Scientist: The target is an acyl carrier protein from Corticibacter populi, or possibly one domain of it, and the binder is a nanobody.

Target sequence: MTHEQQIRLIAAETMGVPVSEVSDDTQITDWRHMTIINDETCIALQINISASDAAQCRTVGDYIALVRGKR

Starting nanobody: QVQLQESGGGLVQAGSSLRLACAATGSDFLIRSMGWYRQAPGKQRGMVAIITGGGRTKYADSVKGRFTISRDNAKNTVYLQMNSLKPEDTATYYCHASALPLWSDRPVSYNYWGQGTQVTVSS

Where do they meet?

Colleague: On a mostly helical face of the target, where W31, T35 and I36 offer nonpolar surface and E13, D39 and E40 supply negative charge. Numbering runs sequentially along each chain, without an antibody scheme. All structures and binding effects here are computed predictions, not laboratory measurements.

Scientist: Each round edits the template, the best design so far. What does L30->F do in the binder's CDR1?

Colleague: L30 rests against target I36. The edit ranks worse. Phenylalanine reaches the same residue, so the contacts don't explain the drop, though a rigid ring may fit less comfortably.

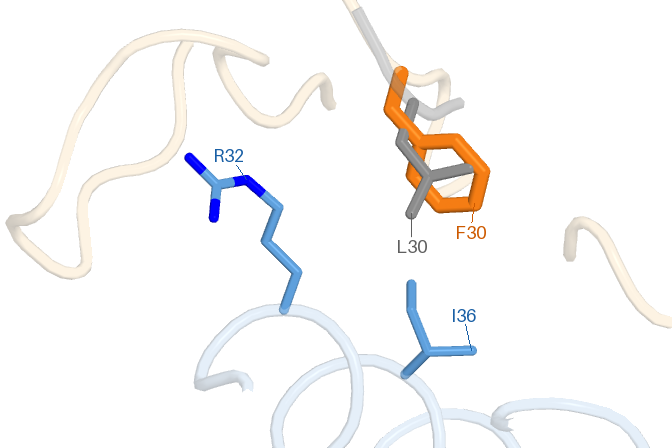
L30->F near target R32 and I36, with the old side chain gray, the new one orange and target residues blue. In every panel, a dashed line is a polar contact in that particular model; the text follows the consensus of the predictions, so the two can differ.

Scientist: And W103->R in CDR3?

Colleague: W103 only grazes target R32. The ranking is essentially unchanged, so the template keeps tryptophan. Arginine grazes it too, suggesting that this side chain contributes little.

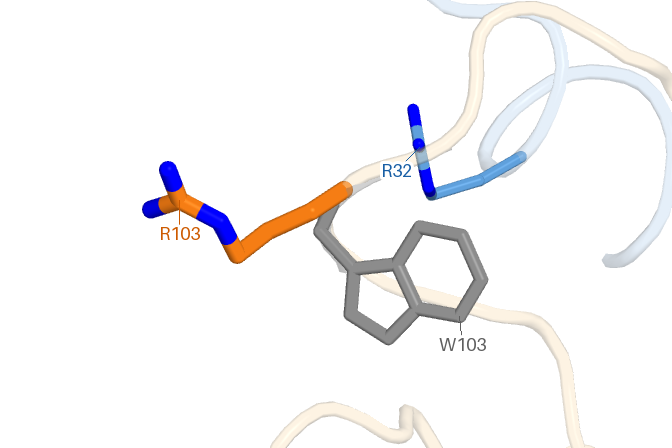
W103->R beside target R32.

Scientist: What about its neighbor, L102->G?

Colleague: L102 hydrogen-bonds to target R32 through its backbone. Glycine is disfavored by the calculation, and the variant has no reliable placement. Glycine could make the same bond, but its flexibility may loosen the loop.

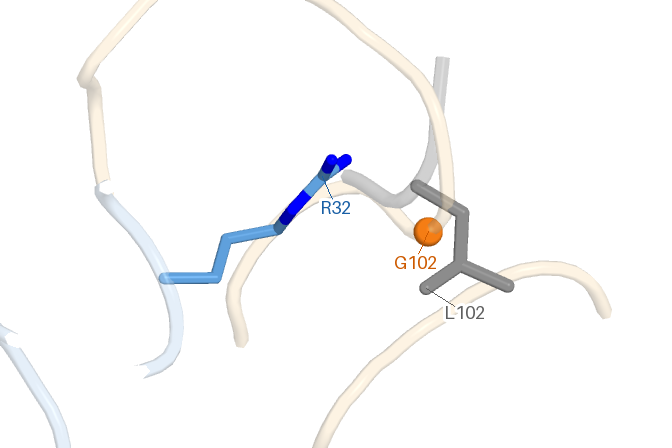
L102->G with target R32.

Scientist: How does L100->R fare, also in CDR3?

Colleague: L100 nestles among target W31, R32, T35 and I36. This is a large predicted loss, with the binding geometry left uncertain. A charged group probably suits that largely nonpolar patch poorly, especially beside the target's own arginine.

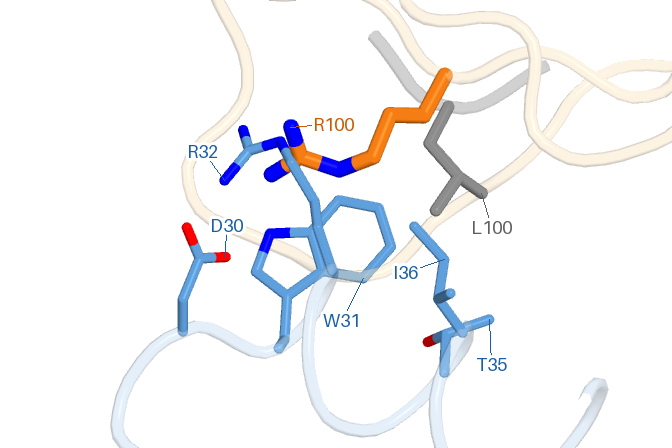
L100->R laid onto the template's pose, with target D30, W31, R32, T35 and I36.

Scientist: What happens with T52->Y in CDR2 together with V108->I in CDR3?

Colleague: T52 touches and hydrogen-bonds to target E40, while V108 brushes target W31. The pair ranks far worse, and no dependable pose emerges. Tyrosine may be too bulky for threonine's place, but the two effects can't be separated.

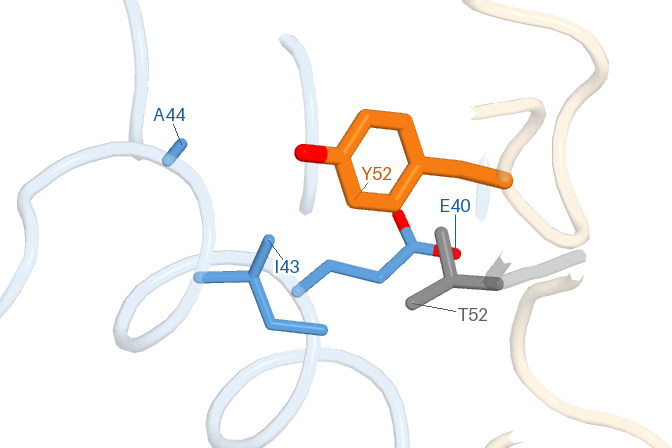
T52->Y near target E40, I43 and A44.

Scientist: And V108->P alone?

Colleague: Starting from valine's light contact with target W31, the design becomes inferior by the score. Proline makes no consistent contact. With so little contact to lose, its constraint on the CDR3 backbone may be the cause.

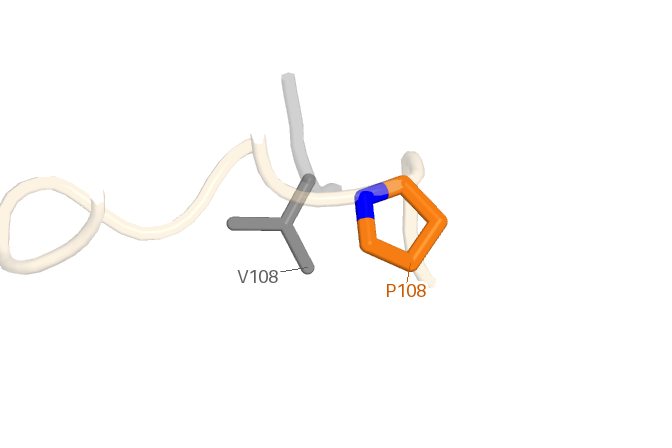
V108->P, with no target residue close enough to draw.

Scientist: What does L100->K give?

Colleague: It replaces the leucine lying against target W31, R32, T35 and I36, and is expected to be a much weaker binder. The model can't place it with confidence. As with arginine, burying a positive charge here seems costly.

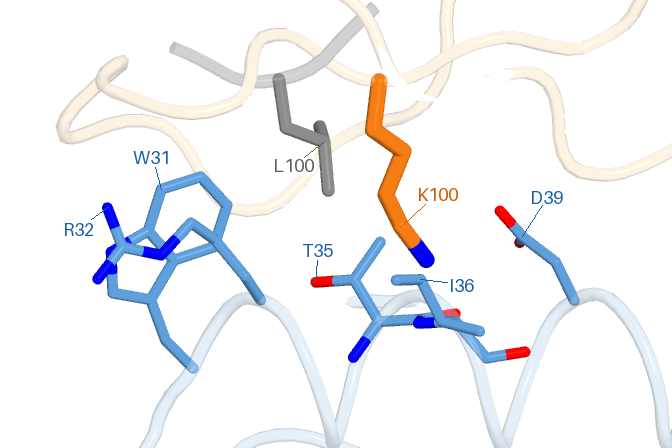
L100->K among target W31, R32, T35, I36 and D39.

Scientist: How about W103->Q?

Colleague: The tryptophan has just its slight touch on target R32. The calculation has no real preference, and the template stays. Glutamine holds no lasting contact, which supports reading this position as peripheral.

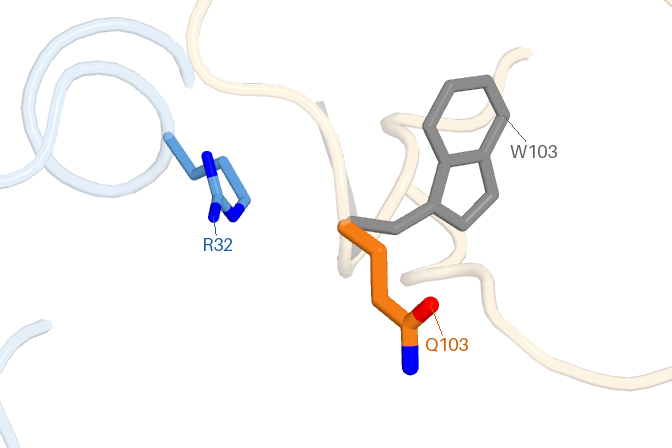
W103->Q near target R32.

Scientist: Next is L100->G with P107->L, both in CDR3. What happens?

Colleague: Both original residues lean on target W31, and L100 also meets R32, T35 and I36. The combination is strongly disfavored, and its pose is unresolved. Glycine removes a hydrophobic side chain and losing proline may relax the loop; either could be responsible.

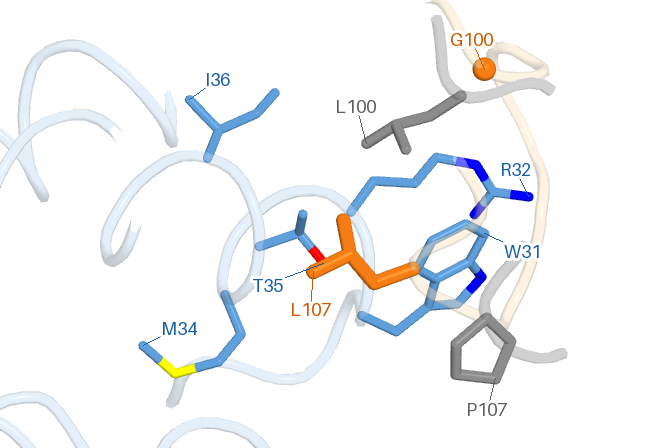
L100->G and P107->L laid onto the template's pose, with target W31, R32, M34, T35 and I36.

Scientist: What about G54->K with K58->R, in CDR2?

Colleague: G54 makes a backbone hydrogen bond to target E40, and K58 has no regular partner. The pair ranks better and enters the template. K54 keeps the bond and also lies against E40. R58 hydrogen-bonds to the backbone of target C42 and touches I43 and Q46. Binder T52 gains contact with I43, while L30 leaves I36 and R56 stops nestling against E40, though their salt bridge stays. Added positive charge near an acidic surface and broader contact could both help, so neither edit gets sole credit.

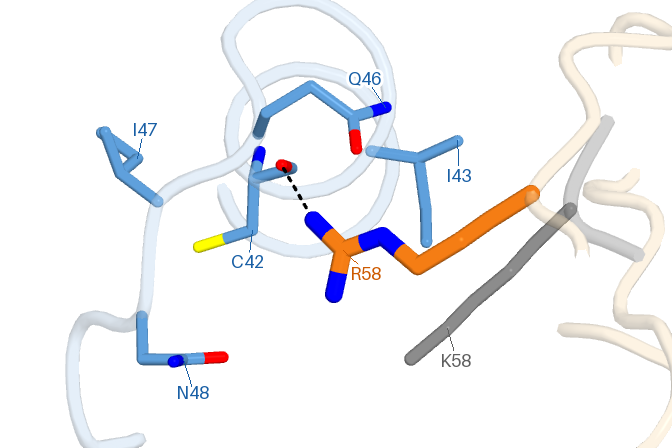
K58->R with target C42, I43, Q46, I47 and N48.

Scientist: On that template, what comes of R56->K in CDR2 plus V108->G?

Colleague: R56 forms salt bridges with target E13 and E40 and lies along I10, I43 and A44; V108 skims target W31. The result is far inferior by the score, with no trustworthy pose. Lysine keeps the charge but may not span both glutamates as arginine's broad tip does. Glycine could also unsettle CDR3.

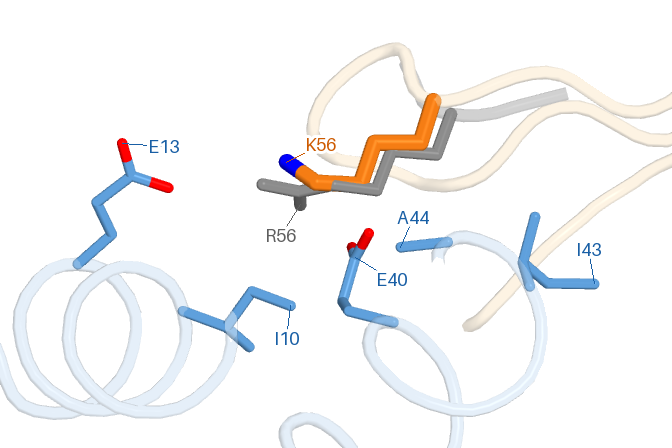
R56->K among target I10, E13, E40, I43 and A44.

Scientist: And S98->Y in CDR3?

Colleague: S98 has no persistent contact with the target. The edit is a predicted loss. Tyrosine finds no partner either, while binder R56 loses target I43 and binder P101 loses its backbone bond to target R32. The ring may be disturbing its surroundings without adding anything.

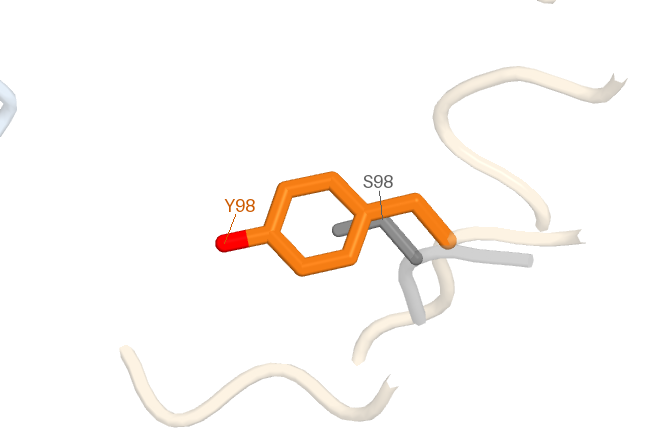
S98->Y, with no target residue near enough to show.

Scientist: What does R56->S do?

Colleague: It replaces the arginine that bridges target E13 and E40 and touches I10, I43 and A44. The design ranks far worse and can't be positioned reliably. Serine has neither the charge nor the reach, and this single edit suggests that R56 is an anchor.

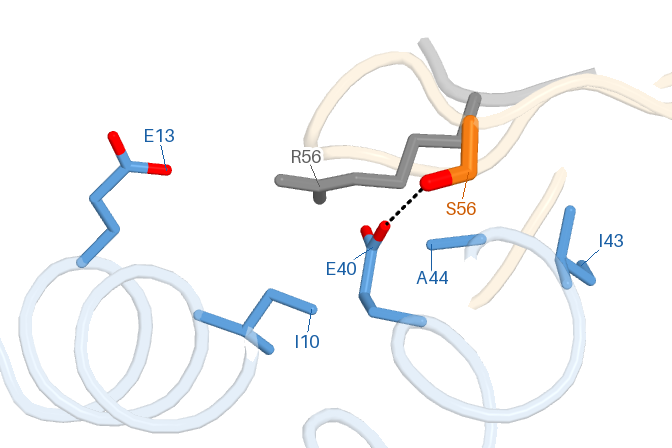
R56->S with target I10, E13, E40, I43 and A44.

Scientist: How does K54->G with R58->N turn out?

Colleague: K54 contacts target E40, including by a backbone bond, and R58 engages target C42, I43 and Q46. The predicted loss is large, and the pose becomes uncertain. Two long, positive side chains go at once. The starting design has a defined pose with G54, which casts suspicion on asparagine, but this round doesn't isolate it.

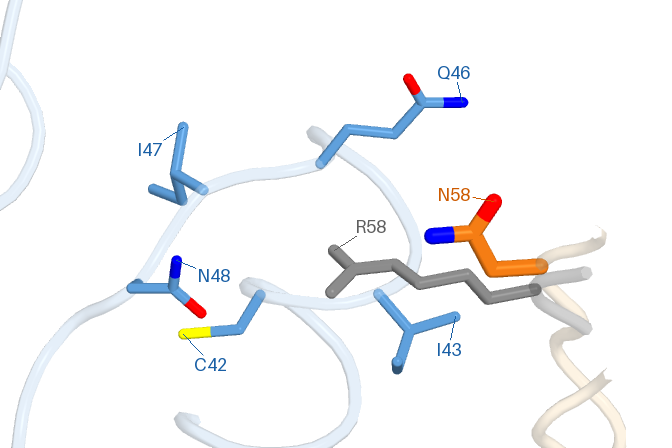
R58->N near target C42, I43, Q46, I47 and N48.

Scientist: What about S104->I in CDR3?

Colleague: S104 hydrogen-bonds through its backbone to target R32. The variant ranks about level, so serine stays. Isoleucine preserves the bond, presumably because it doesn't depend on the side chain.

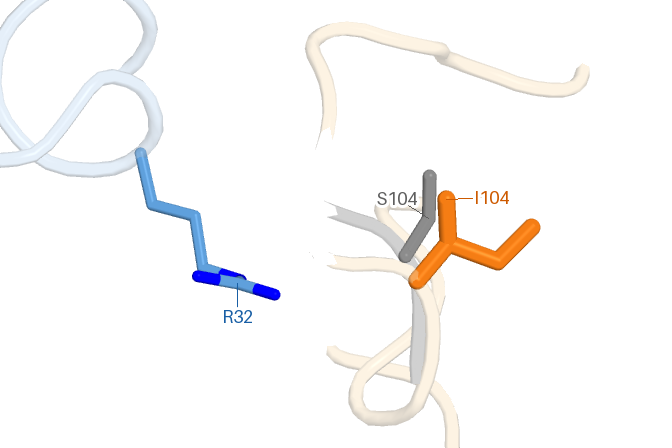
S104->I beside target R32.

Scientist: Now the binder's own R32, in CDR1. What does R32->N do?

Colleague: That arginine touches target T35 and forms a salt bridge with D39. Asparagine is favored by the calculation and is carried forward. It only lightly meets target T35, I36 and D39, so the contacts don't explain the gain. Perhaps the long arginine costs more to accommodate than its salt bridge returns.

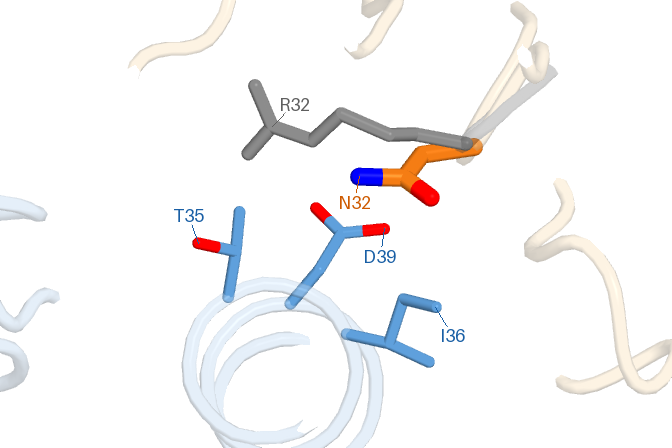
Binder R32->N with target T35, I36 and D39.

Scientist: And R58->S?

Colleague: In this template, R58 lies against target I43 and Q46. Serine is expected to give a weaker binder. It keeps I43 but loses Q46, which suggests that length matters here.

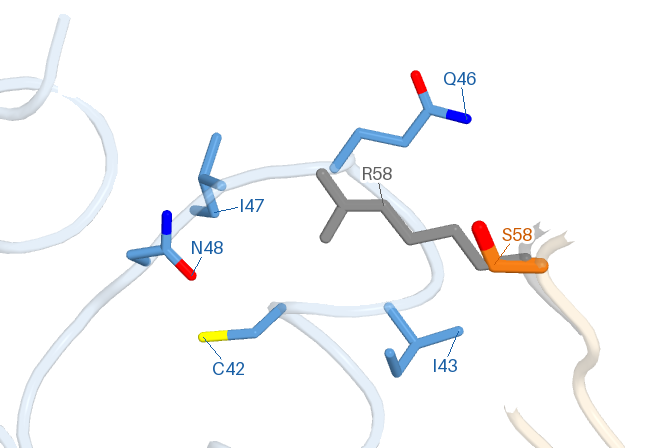
R58->S with target C42, I43, Q46, I47 and N48.

Scientist: What does S98->Y do on the current template?

Colleague: S98 still has no settled contact with the target. This time the edit ranks far better and is kept. Y98 sits against target T35 and D39, and binder L30 and N32 both settle against target I36. The only difference from the earlier S98->Y round is R32->N. The binder's arginine had contacted those same residues, T35 and D39, so shortening it probably makes room for the ring.

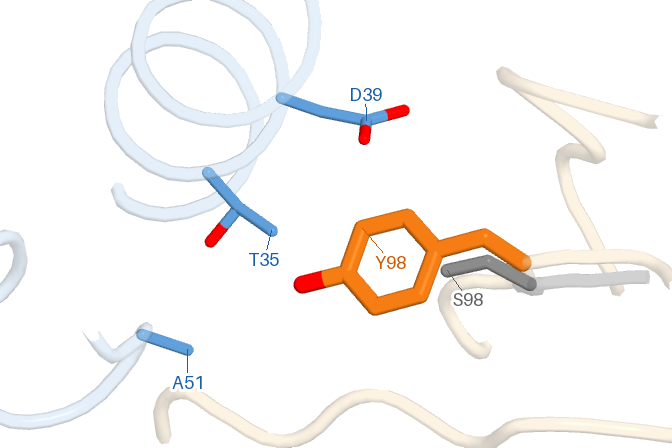
S98->Y with target T35, D39 and A51.

Scientist: Which design is best overall?

Colleague: That last one, carrying R32->N, G54->K, K58->R and S98->Y. It ranks far better than the start, and its interface is predicted with confidence.

Final nanobody: QVQLQESGGGLVQAGSSLRLACAATGSDFLINSMGWYRQAPGKQRGMVAIITGKGRTRYADSVKGRFTISRDNAKNTVYLQMNSLKPEDTATYYCHAYALPLWSDRPVSYNYWGQGTQVTVSS

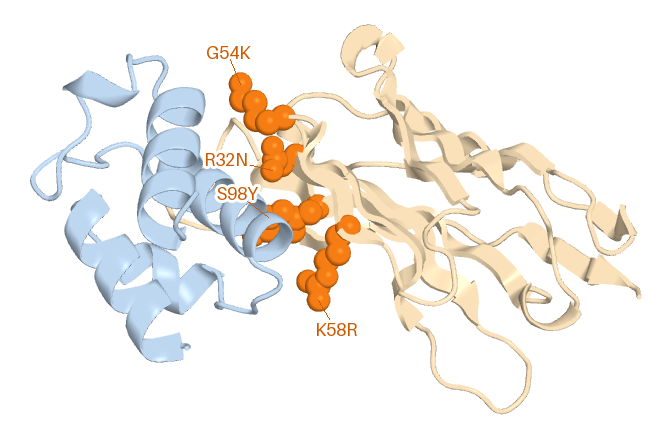
The final complex, with the target pale blue, the binder pale orange and side chains that differ from the start as orange spheres.

Scientist: So what does this target want from a binder?

Colleague: The predictions favor hydrophobic contact around target W31 and T35, supplied by binder L100, with P101 and P107 also against W31. Backbone bonds from binder 101, 102 and 104 hold target R32. At target E13 and E40, they favor arginine at binder 56, with T52 hydrogen-bonding to E40 and the K54 and R58 pair alongside, the latter reaching target Q46.

Between these regions, they favor Y98 against target T35 and D39, but only with the smaller asparagine at binder 32. In the final model, that asparagine hydrogen-bonds to target D39 and E40, and it joins L30 against target I36.

The edits to avoid, by these calculations, are positive charge at binder 100, serine at 56 or 58, phenylalanine at 30, glycine at 102 and proline at 108. Positions 103 and 104 tolerate the substitutions tried. And an edit that is disfavored beside a bulky neighbor deserves another look once that neighbor shrinks.